# Designing a minibinder against ribosomal protein uL24

A lysine stands out at this site on the target, offering a binder its charged tip, its long hydrocarbon stem and the strand backbone beneath it. The target is large ribosomal subunit protein uL24, or possibly one domain of it, from an unclassified Candidatus Sumerlaeota organism. Every structure and outcome here comes from computer prediction, with nothing measured at the bench.

Target sequence: MASRIRKGDLVYVASGDDKGVTGRVLTVLPREGKAIVEKVNMVTKHRRARGRGQVGGMVTQEAPIHLSKLALVDPKTSQPVRIRWEIRPDGTKARLSKKSGATI

Starting binder, 89 residues: QSLKLSKKEIKFIVRNIFRQYIENYGEEGDILSLSAKKAFDEFLNFEFDKEDMPDYYELFKKNRKELIKLVAELKKEIKKEREEKKKNQ

The predicted pose of the binder on its target:
Amino acid sequence: MASRIRKGDLVYVASGDDKGVTGRVLTVLPREGKAIVEKVNMVTKHRRARGRGQVGGMVTQEAPIHLSKLALVDPKTSQPVRIRWEIRPDGTKARLSKKSGATI
Amino acid sequence: QSLKLSKKEIKFIVRNIFRQYIENYGEEGDILSLSAKKAFDEFLNFEFDKEDMPDYYELFKKNRKELIKLVAELKKEIKKEREEKKKNQ
Repeated sequence: MASRIRKGDLVYVASGDDKGVTGRVLTVLPREGKAIVEKVNMVTKHRRARGRGQVGGMVTQEAPIHLSKLALVDPKTSQPVRIRWEIRPDGTKARLSKKSGATI
Repeated sequence: QSLKLSKKEIKFIVRNIFRQYIENYGEEGDILSLSAKKAFDEFLNFEFDKEDMPDYYELFKKNRKELIKLVAELKKEIKKEREEKKKNQ
């Protein structure tokens, strides 16, 4: 289900350490099969002081999460949804909710 | 889902969905910096995953040589469009 998640989607973490969290997809990393999701998989990194007068600190940021852990959220119901694909007459690939049949 | 597609129909689908792919996924993976061969292979494996869409995967794989040529043309078109947008901003 690699291409079911697109940039800007609302997604739900269905498994793993962040199970139950919802967030917007900031970017997708197709080669890695991962995405960066807002407020999901937060990690803390240290920035060390590098020279005189510079102060180190802690930076938190979203680390990539595997696409297989994510479920698309139906914007109408705010619930996770399964999709099916449709190649439309205009040649585009559409995502349709299996439950409602609506385009996502 | 029909798998009896002419070469014209195959090219039409790939042209349109490759543009969708760039819109949805192009920022981080900058597929446009890759060779047409690598760009097509990454596109095929991601958009038409062998497990999810095996009939489209096999069909497009069978036409790989011609579709790589199409992707090369598309890459040039999209790069030109992006350059023109920058000038108009």

That lysine is target Lys93. Each round makes one or two swaps in the parent sequence, the best binder so far, and compares the result with it.

## Around target Gly91 and Lys93

Round one changes binder isoleucine 17 to glutamine. With this swap in place, the binder is predicted to underperform the parent sequence by a wide margin. Ile17, in helix 1, rests against target Thr92 and Lys93. Glutamine keeps the Lys93 contact and hydrogen bonds to the backbone of target Gly91, but leaves Thr92, while binder Gln20 and Tyr25 give up hydrogen bonds to the target backbone. A polar amide seems a poor substitute for a compact hydrocarbon here.

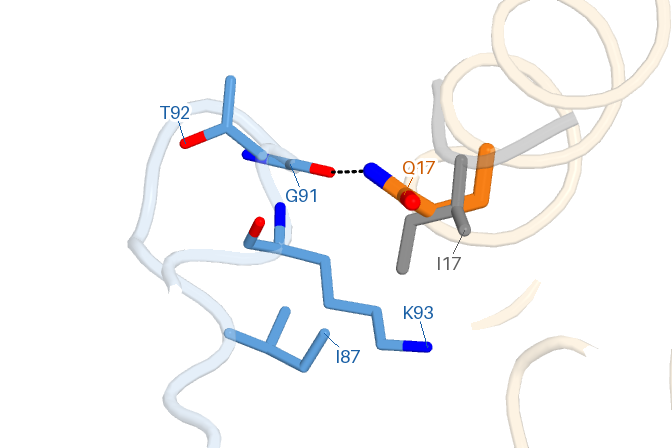
Isoleucine 17 to glutamine near target Gly91, Thr92 and Lys93, with the old side chain gray, the new one orange and target residues blue. Each close-up shows one of several predicted models, with close polar atoms joined by dashes; only those that persist from model to model count as bonds in the text.

Round two takes binder glutamate 47 to arginine. Here the swap lowers predicted binding sharply. Glu47, in helix 2, forms a salt bridge with target Lys93. Arginine retains the hydrogen bond from the binder backbone to that lysine, but sets a positive charge beside both Lys93 and target Arg6. Trading attraction for repulsion is the likely cost.

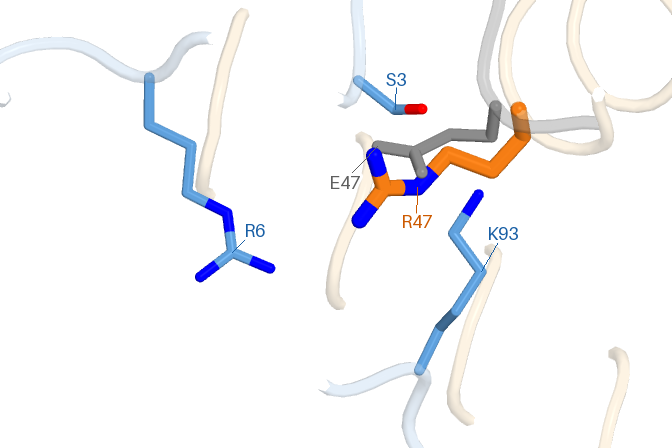
Glutamate 47 to arginine, with target Ser3, Arg6 and Lys93.

Round three changes binder isoleucine 17 to methionine, which is computed to be strongly unfavorable. Methionine reaches the same target residues, Thr92 and Lys93, yet binder Gln20 loses its hydrogen bond to the Lys93 backbone. Like glutamine, methionine is longer and more flexible than isoleucine, so shape may matter as much as hydrophobicity.

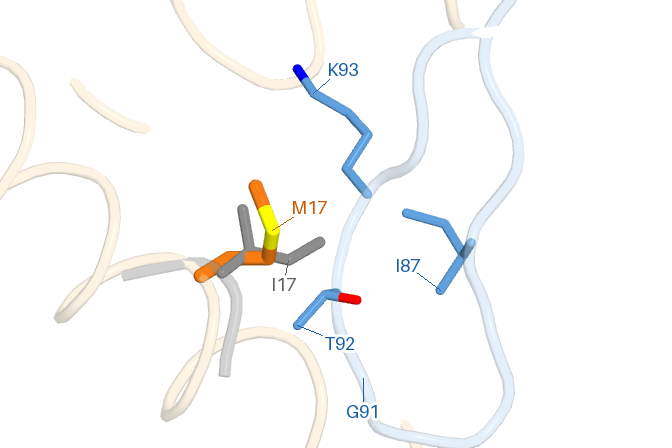
Isoleucine 17 to methionine, with target Gly91, Thr92 and Lys93.

Round four pairs asparagine 16 to tyrosine with asparagine 24 to glutamate, both in binder helix 1. With these in place, the modelled binder falls far behind the parent sequence. Asn16 normally meets target Gly91, and Asn24 meets target Arg6. The variant cannot be placed reliably on the target, so there are no new contacts to explain the drop.

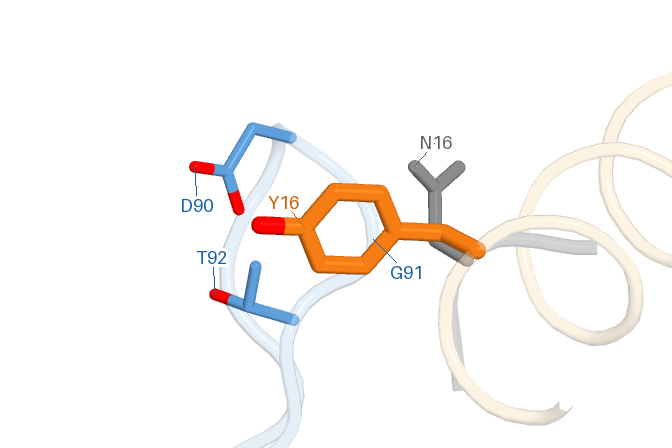
Asparagine 16 to tyrosine, with target Asp90, Gly91 and Thr92.

## Helix 1 and its neighbors across the site

Round five combines binder isoleucine 17 to valine with tyrosine 25 to valine. Here the swaps raise predicted binding. Val17 preserves the contacts with target Thr92 and Lys93. Tyr25 had hydrogen bonded to the backbone of target Ser3 and Ile5 and leaned on Arg6, Val28 and Pro30. Val25 still meets Val28 and Pro30, and its backbone now hydrogen bonds to target Thr27 and the Val28 backbone.

Binder Asn24 also gains a backbone pairing with target Lys7, while binder Phe46 reaches target Val28 and binder Phe48 reaches target Ile87. Smaller side chains may let the two backbones settle closer, though neither swap can be credited alone. Both are carried forward in the new parent sequence.

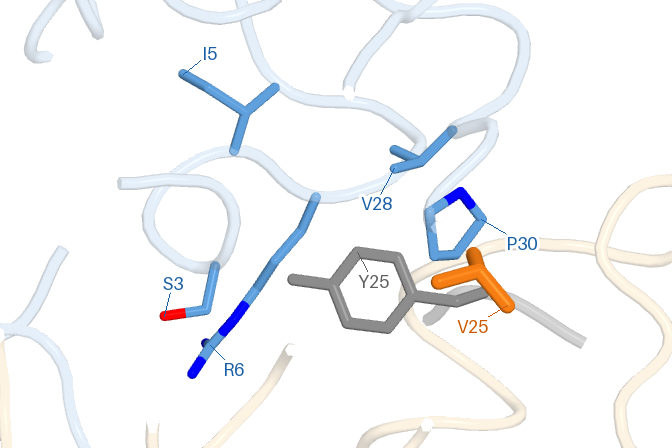
Tyrosine 25 to valine, with target Ser3, Ile5, Arg6, Val28 and Pro30.

Round six changes binder valine 17 to alanine and glutamate 47 to tyrosine, a combination predicted to be unfavorable. Alanine withdraws from target Thr92 and Lys93 and only grazes Gly91. Tyrosine lies against Lys93 and keeps the backbone hydrogen bond, but has no charge for a salt bridge. Either loss could account for the decline.

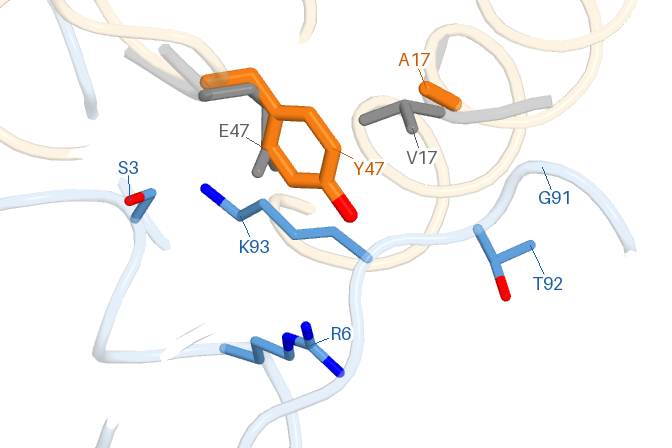
Glutamate 47 to tyrosine and valine 17 to alanine, with target Arg6, Gly91, Thr92 and Lys93.

Round seven brings binder valine 25 to proline and glutamate 47 to arginine. With both in place, the binder is expected to do much worse than the parent sequence, and no dependable bound arrangement emerges. Arg47 has already fared badly alone. Proline, which lacks a backbone amide hydrogen and distorts helices, could also upset the pairing of position 25 with target Thr27 and Val28.

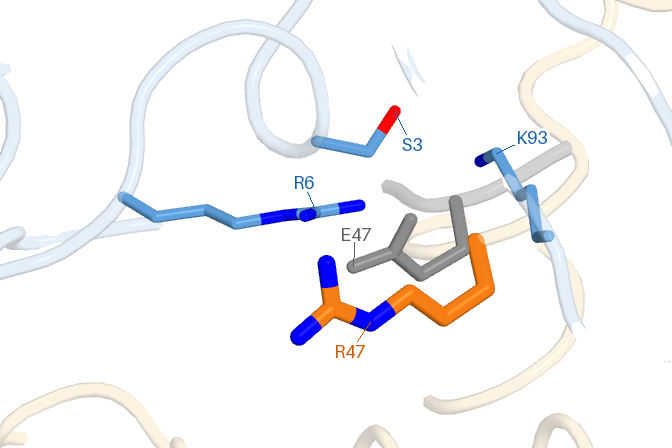
Glutamate 47 to arginine beside target Ser3, Arg6 and Lys93.

Round eight tests binder valine 17 to phenylalanine with tyrosine 56 to leucine. Here computed binding drops steeply. In the parent sequence, Val17 sits against target Thr92 and Lys93, and Tyr56 reaches from helix 3 to target Ile87. A ring may crowd the first spot, or leucine may fall short at the second, but the variant's placement is too uncertain to tell.

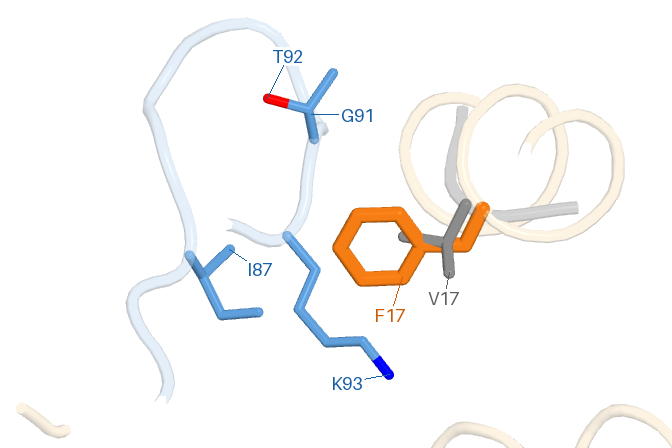
Valine 17 to phenylalanine, with target Ile87, Gly91, Thr92 and Lys93.

## The target's N-terminal segment and Val28

Round nine changes binder glycine 29 to leucine and phenylalanine 46 to asparagine, and the prediction is strongly unfavorable. In the loop after helix 1, Gly29 hardly meets the target, whereas leucine contacts target Pro30. In helix 2, Phe46 spans target Ala2, Ser3, Val28 and Pro30, and asparagine keeps only Ala2. The backbone hydrogen bonds of binder Asn24 and Val25 vanish too. Removing the broad ring is a plausible cause, although replacing a flexible glycine may contribute.

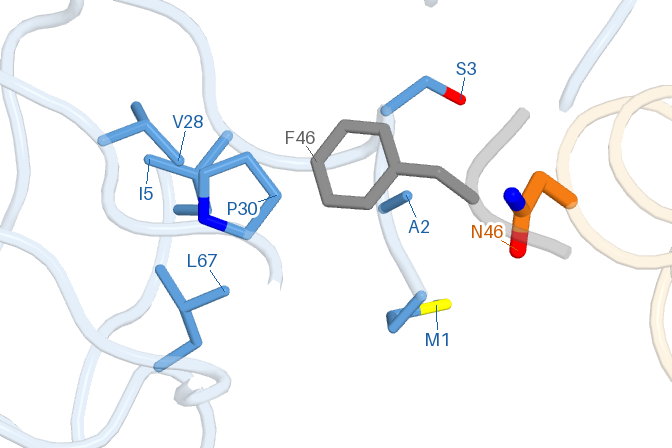
Phenylalanine 46 to asparagine, with target Ala2, Ser3, Val28 and Pro30.

Round ten joins binder glycine 26 to glutamate with tyrosine 56 to isoleucine. With these swaps, the binder underperforms the parent sequence in the prediction. Loop residue 26 goes from skimming target Lys7 to hydrogen bonding with it through the binder backbone, and binder Glu27 gains a salt bridge to the same lysine. However, Ile56 no longer holds target Ile87, and binder Val25 loses its bonds to target Thr27 and Val28. The gains apparently fail to cover the losses.

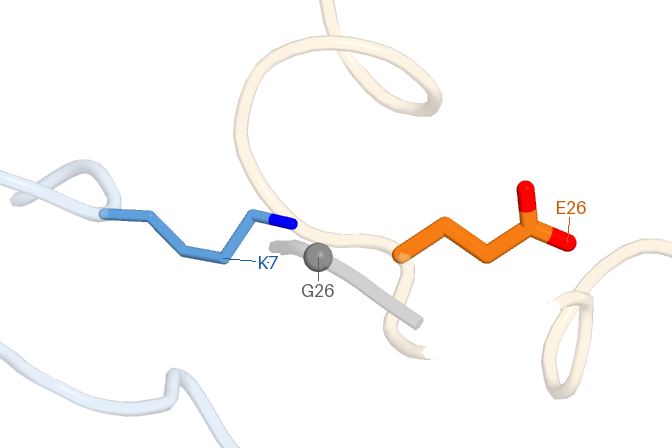
Glycine 26 to glutamate, with target Lys7.

Round eleven tries binder asparagine 24 to glutamate alone. Here the swap lowers predicted binding. Glutamate keeps asparagine's contact with target Arg6 and its backbone pairing with target Lys7, and adds a salt bridge to Arg6. The contacts do not explain this result, a reminder that an extra charge pair need not improve a design.

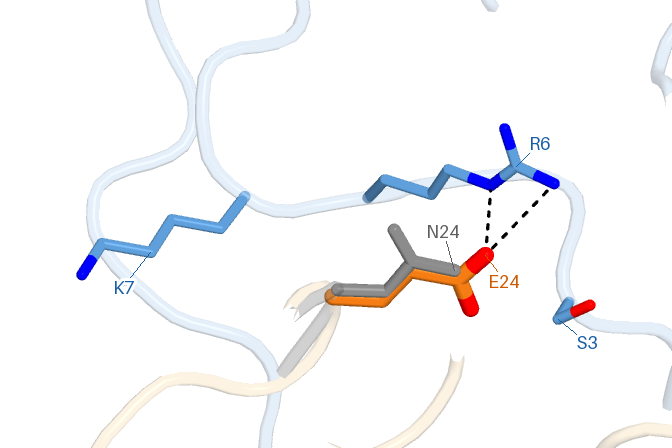
Asparagine 24 to glutamate, with target Ser3, Arg6 and Lys7.

## The turn beyond target Ile87

Round twelve changes binder isoleucine 13 to tryptophan and phenylalanine 48 to tyrosine, which together are computed to be highly unfavorable. Both original residues touch target Ile87. From helix 1, tryptophan extends to target Asp90 and Gly91 and hydrogen bonds to the Pro89 backbone. Tyr48, in a loop, trades Ile87 for a hydrogen bond to the Gly91 backbone. Meanwhile, binder Phe12 and Asn16 lose Gly91, and binder Val17 loses target Lys93, suggesting that the added bulk displaces helix 1.

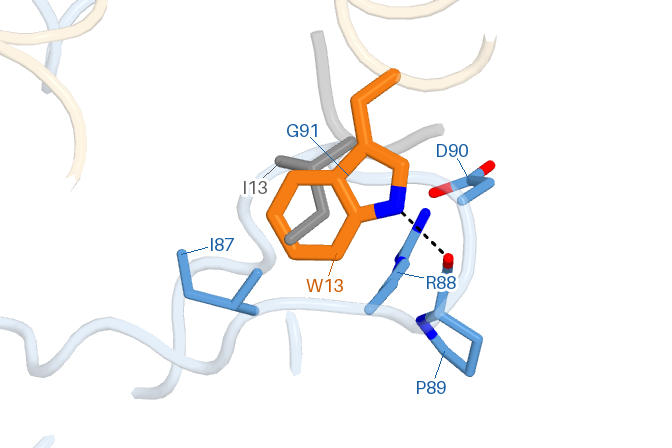
Isoleucine 13 to tryptophan, with target Ile87, Pro89, Asp90 and Gly91.

## Around target Pro30 and the N terminus

Round thirteen takes binder tyrosine 21 to arginine. With this swap in place, the binder is predicted to outperform the parent sequence. Tyr21, in helix 1, lies against target Pro30, which arginine merely brushes. Elsewhere, the backbone of binder Asp30 gains a hydrogen bond to target Arg31. Since arginine itself contributes so little contact, the benefit may be indirect, perhaps through an adjustment of the nearby loop. Arg21 joins the parent sequence.

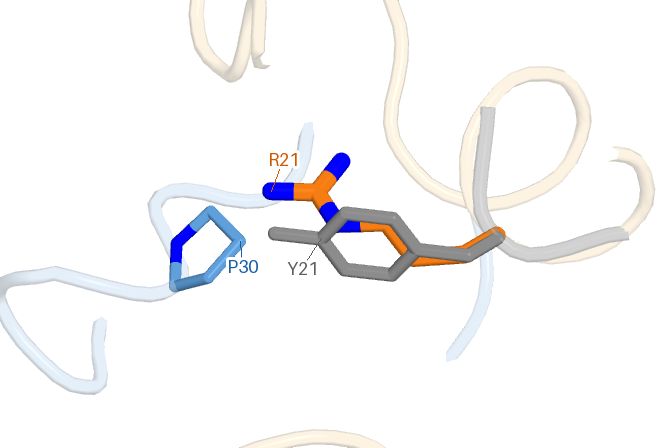
Tyrosine 21 to arginine, with target Pro30.

Round fourteen changes binder glutamate 28 to asparagine. Here modelled binding holds about steady. This loop residue goes from resting on target Thr27 to only skimming Thr27 and Leu29, and binder Val17 loses touch with target Lys93. The side chain at position 28 appears to contribute little, and the parent sequence keeps its glutamate.

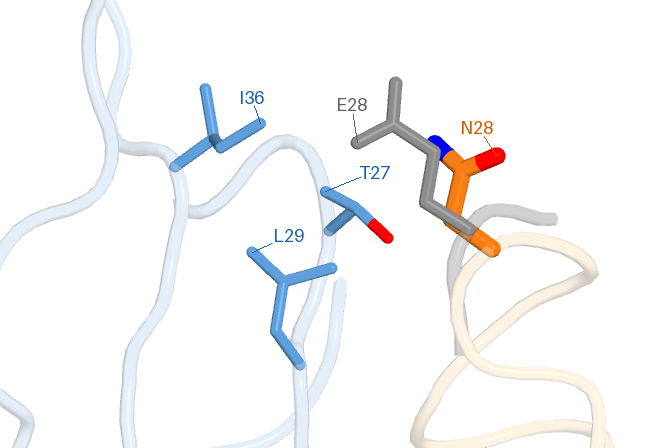
Glutamate 28 to asparagine, with target Thr27, Leu29 and Ile36.

Round fifteen changes binder aspartate 49 to glutamate, with essentially no predicted effect. From its loop, aspartate scarcely reaches target Met1 and Ala2. The longer glutamate contacts Met1 and hydrogen bonds to the Ala2 backbone. Chain ends are often mobile, which may make these contacts worth little, and the swap is not kept.

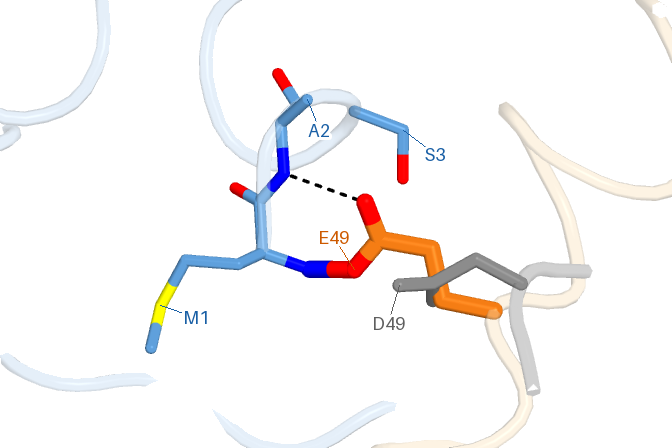
Aspartate 49 to glutamate, with target Met1, Ala2 and Ser3.

Round sixteen combines binder phenylalanine 46 to lysine with tyrosine 56 to isoleucine. With both in place, the binder is predicted to trail the parent sequence badly. Lysine keeps target Ala2 and the backbone hydrogen bond to Ser3, and bonds to the Pro30 backbone, but gives up the ring's nonpolar contact with Val28 and Pro30. Ile56 scarcely reaches target Ile87, and binder Val25 comes away from target Thr27 and Val28. Losing either aromatic side chain could be responsible.

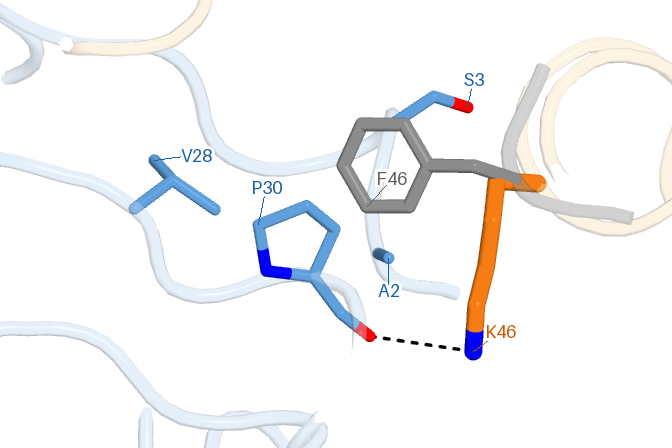
Phenylalanine 46 to lysine, with target Ala2, Ser3, Val28 and Pro30.

## The whole interface

The best design is the parent sequence from round thirteen, carrying isoleucine 17 to valine, tyrosine 21 to arginine and tyrosine 25 to valine. It is predicted to bind far better than the starting design, and its interface is modelled with confidence.

Final binder: QSLKLSKKEIKFIVRNVFRQRIENVGEEGDILSLSAKKAFDEFLNFEFDKEDMPDYYELFKKNRKELIKLVAELKKEIKKEREEKKKNQ

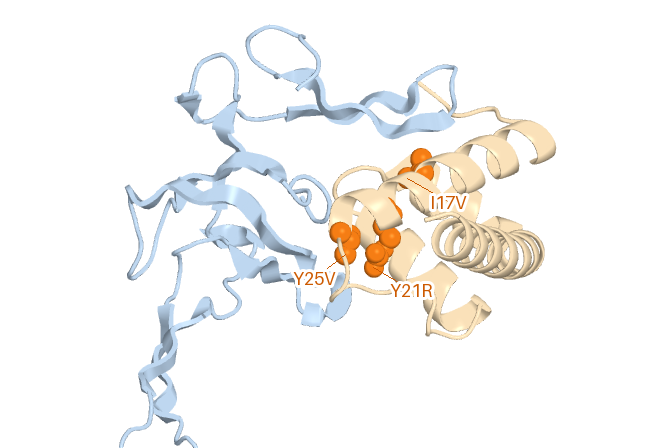
The final complex, with the target pale blue, the binder pale orange and side chains that differ from the start shown as orange spheres.

The predictions favor a compact, branched hydrophobic residue at binder position 17, against target Thr92 and Lys93, and an acid at position 47 to pair with Lys93. They favor valine at 25, tested together with valine at 17, where the binder backbone meets target Thr27 and Val28. Arginine is preferred to tyrosine at 21, and asparagine to glutamate at 24.

They also support keeping binder Phe46 over target Val28 and Pro30, and binder Ile13, Phe48 and Tyr56 around target Ile87, although these positions were only changed in pairs. Binder positions 28 and 49 tolerate the modest swaps tried.

The changes to avoid are long side chains at 17, positive charge at 47 and, more tentatively, extra bulk near the target's Gly91 turn. Across these predictions, a new hydrogen bond or salt bridge is seldom worth disturbing the existing fit.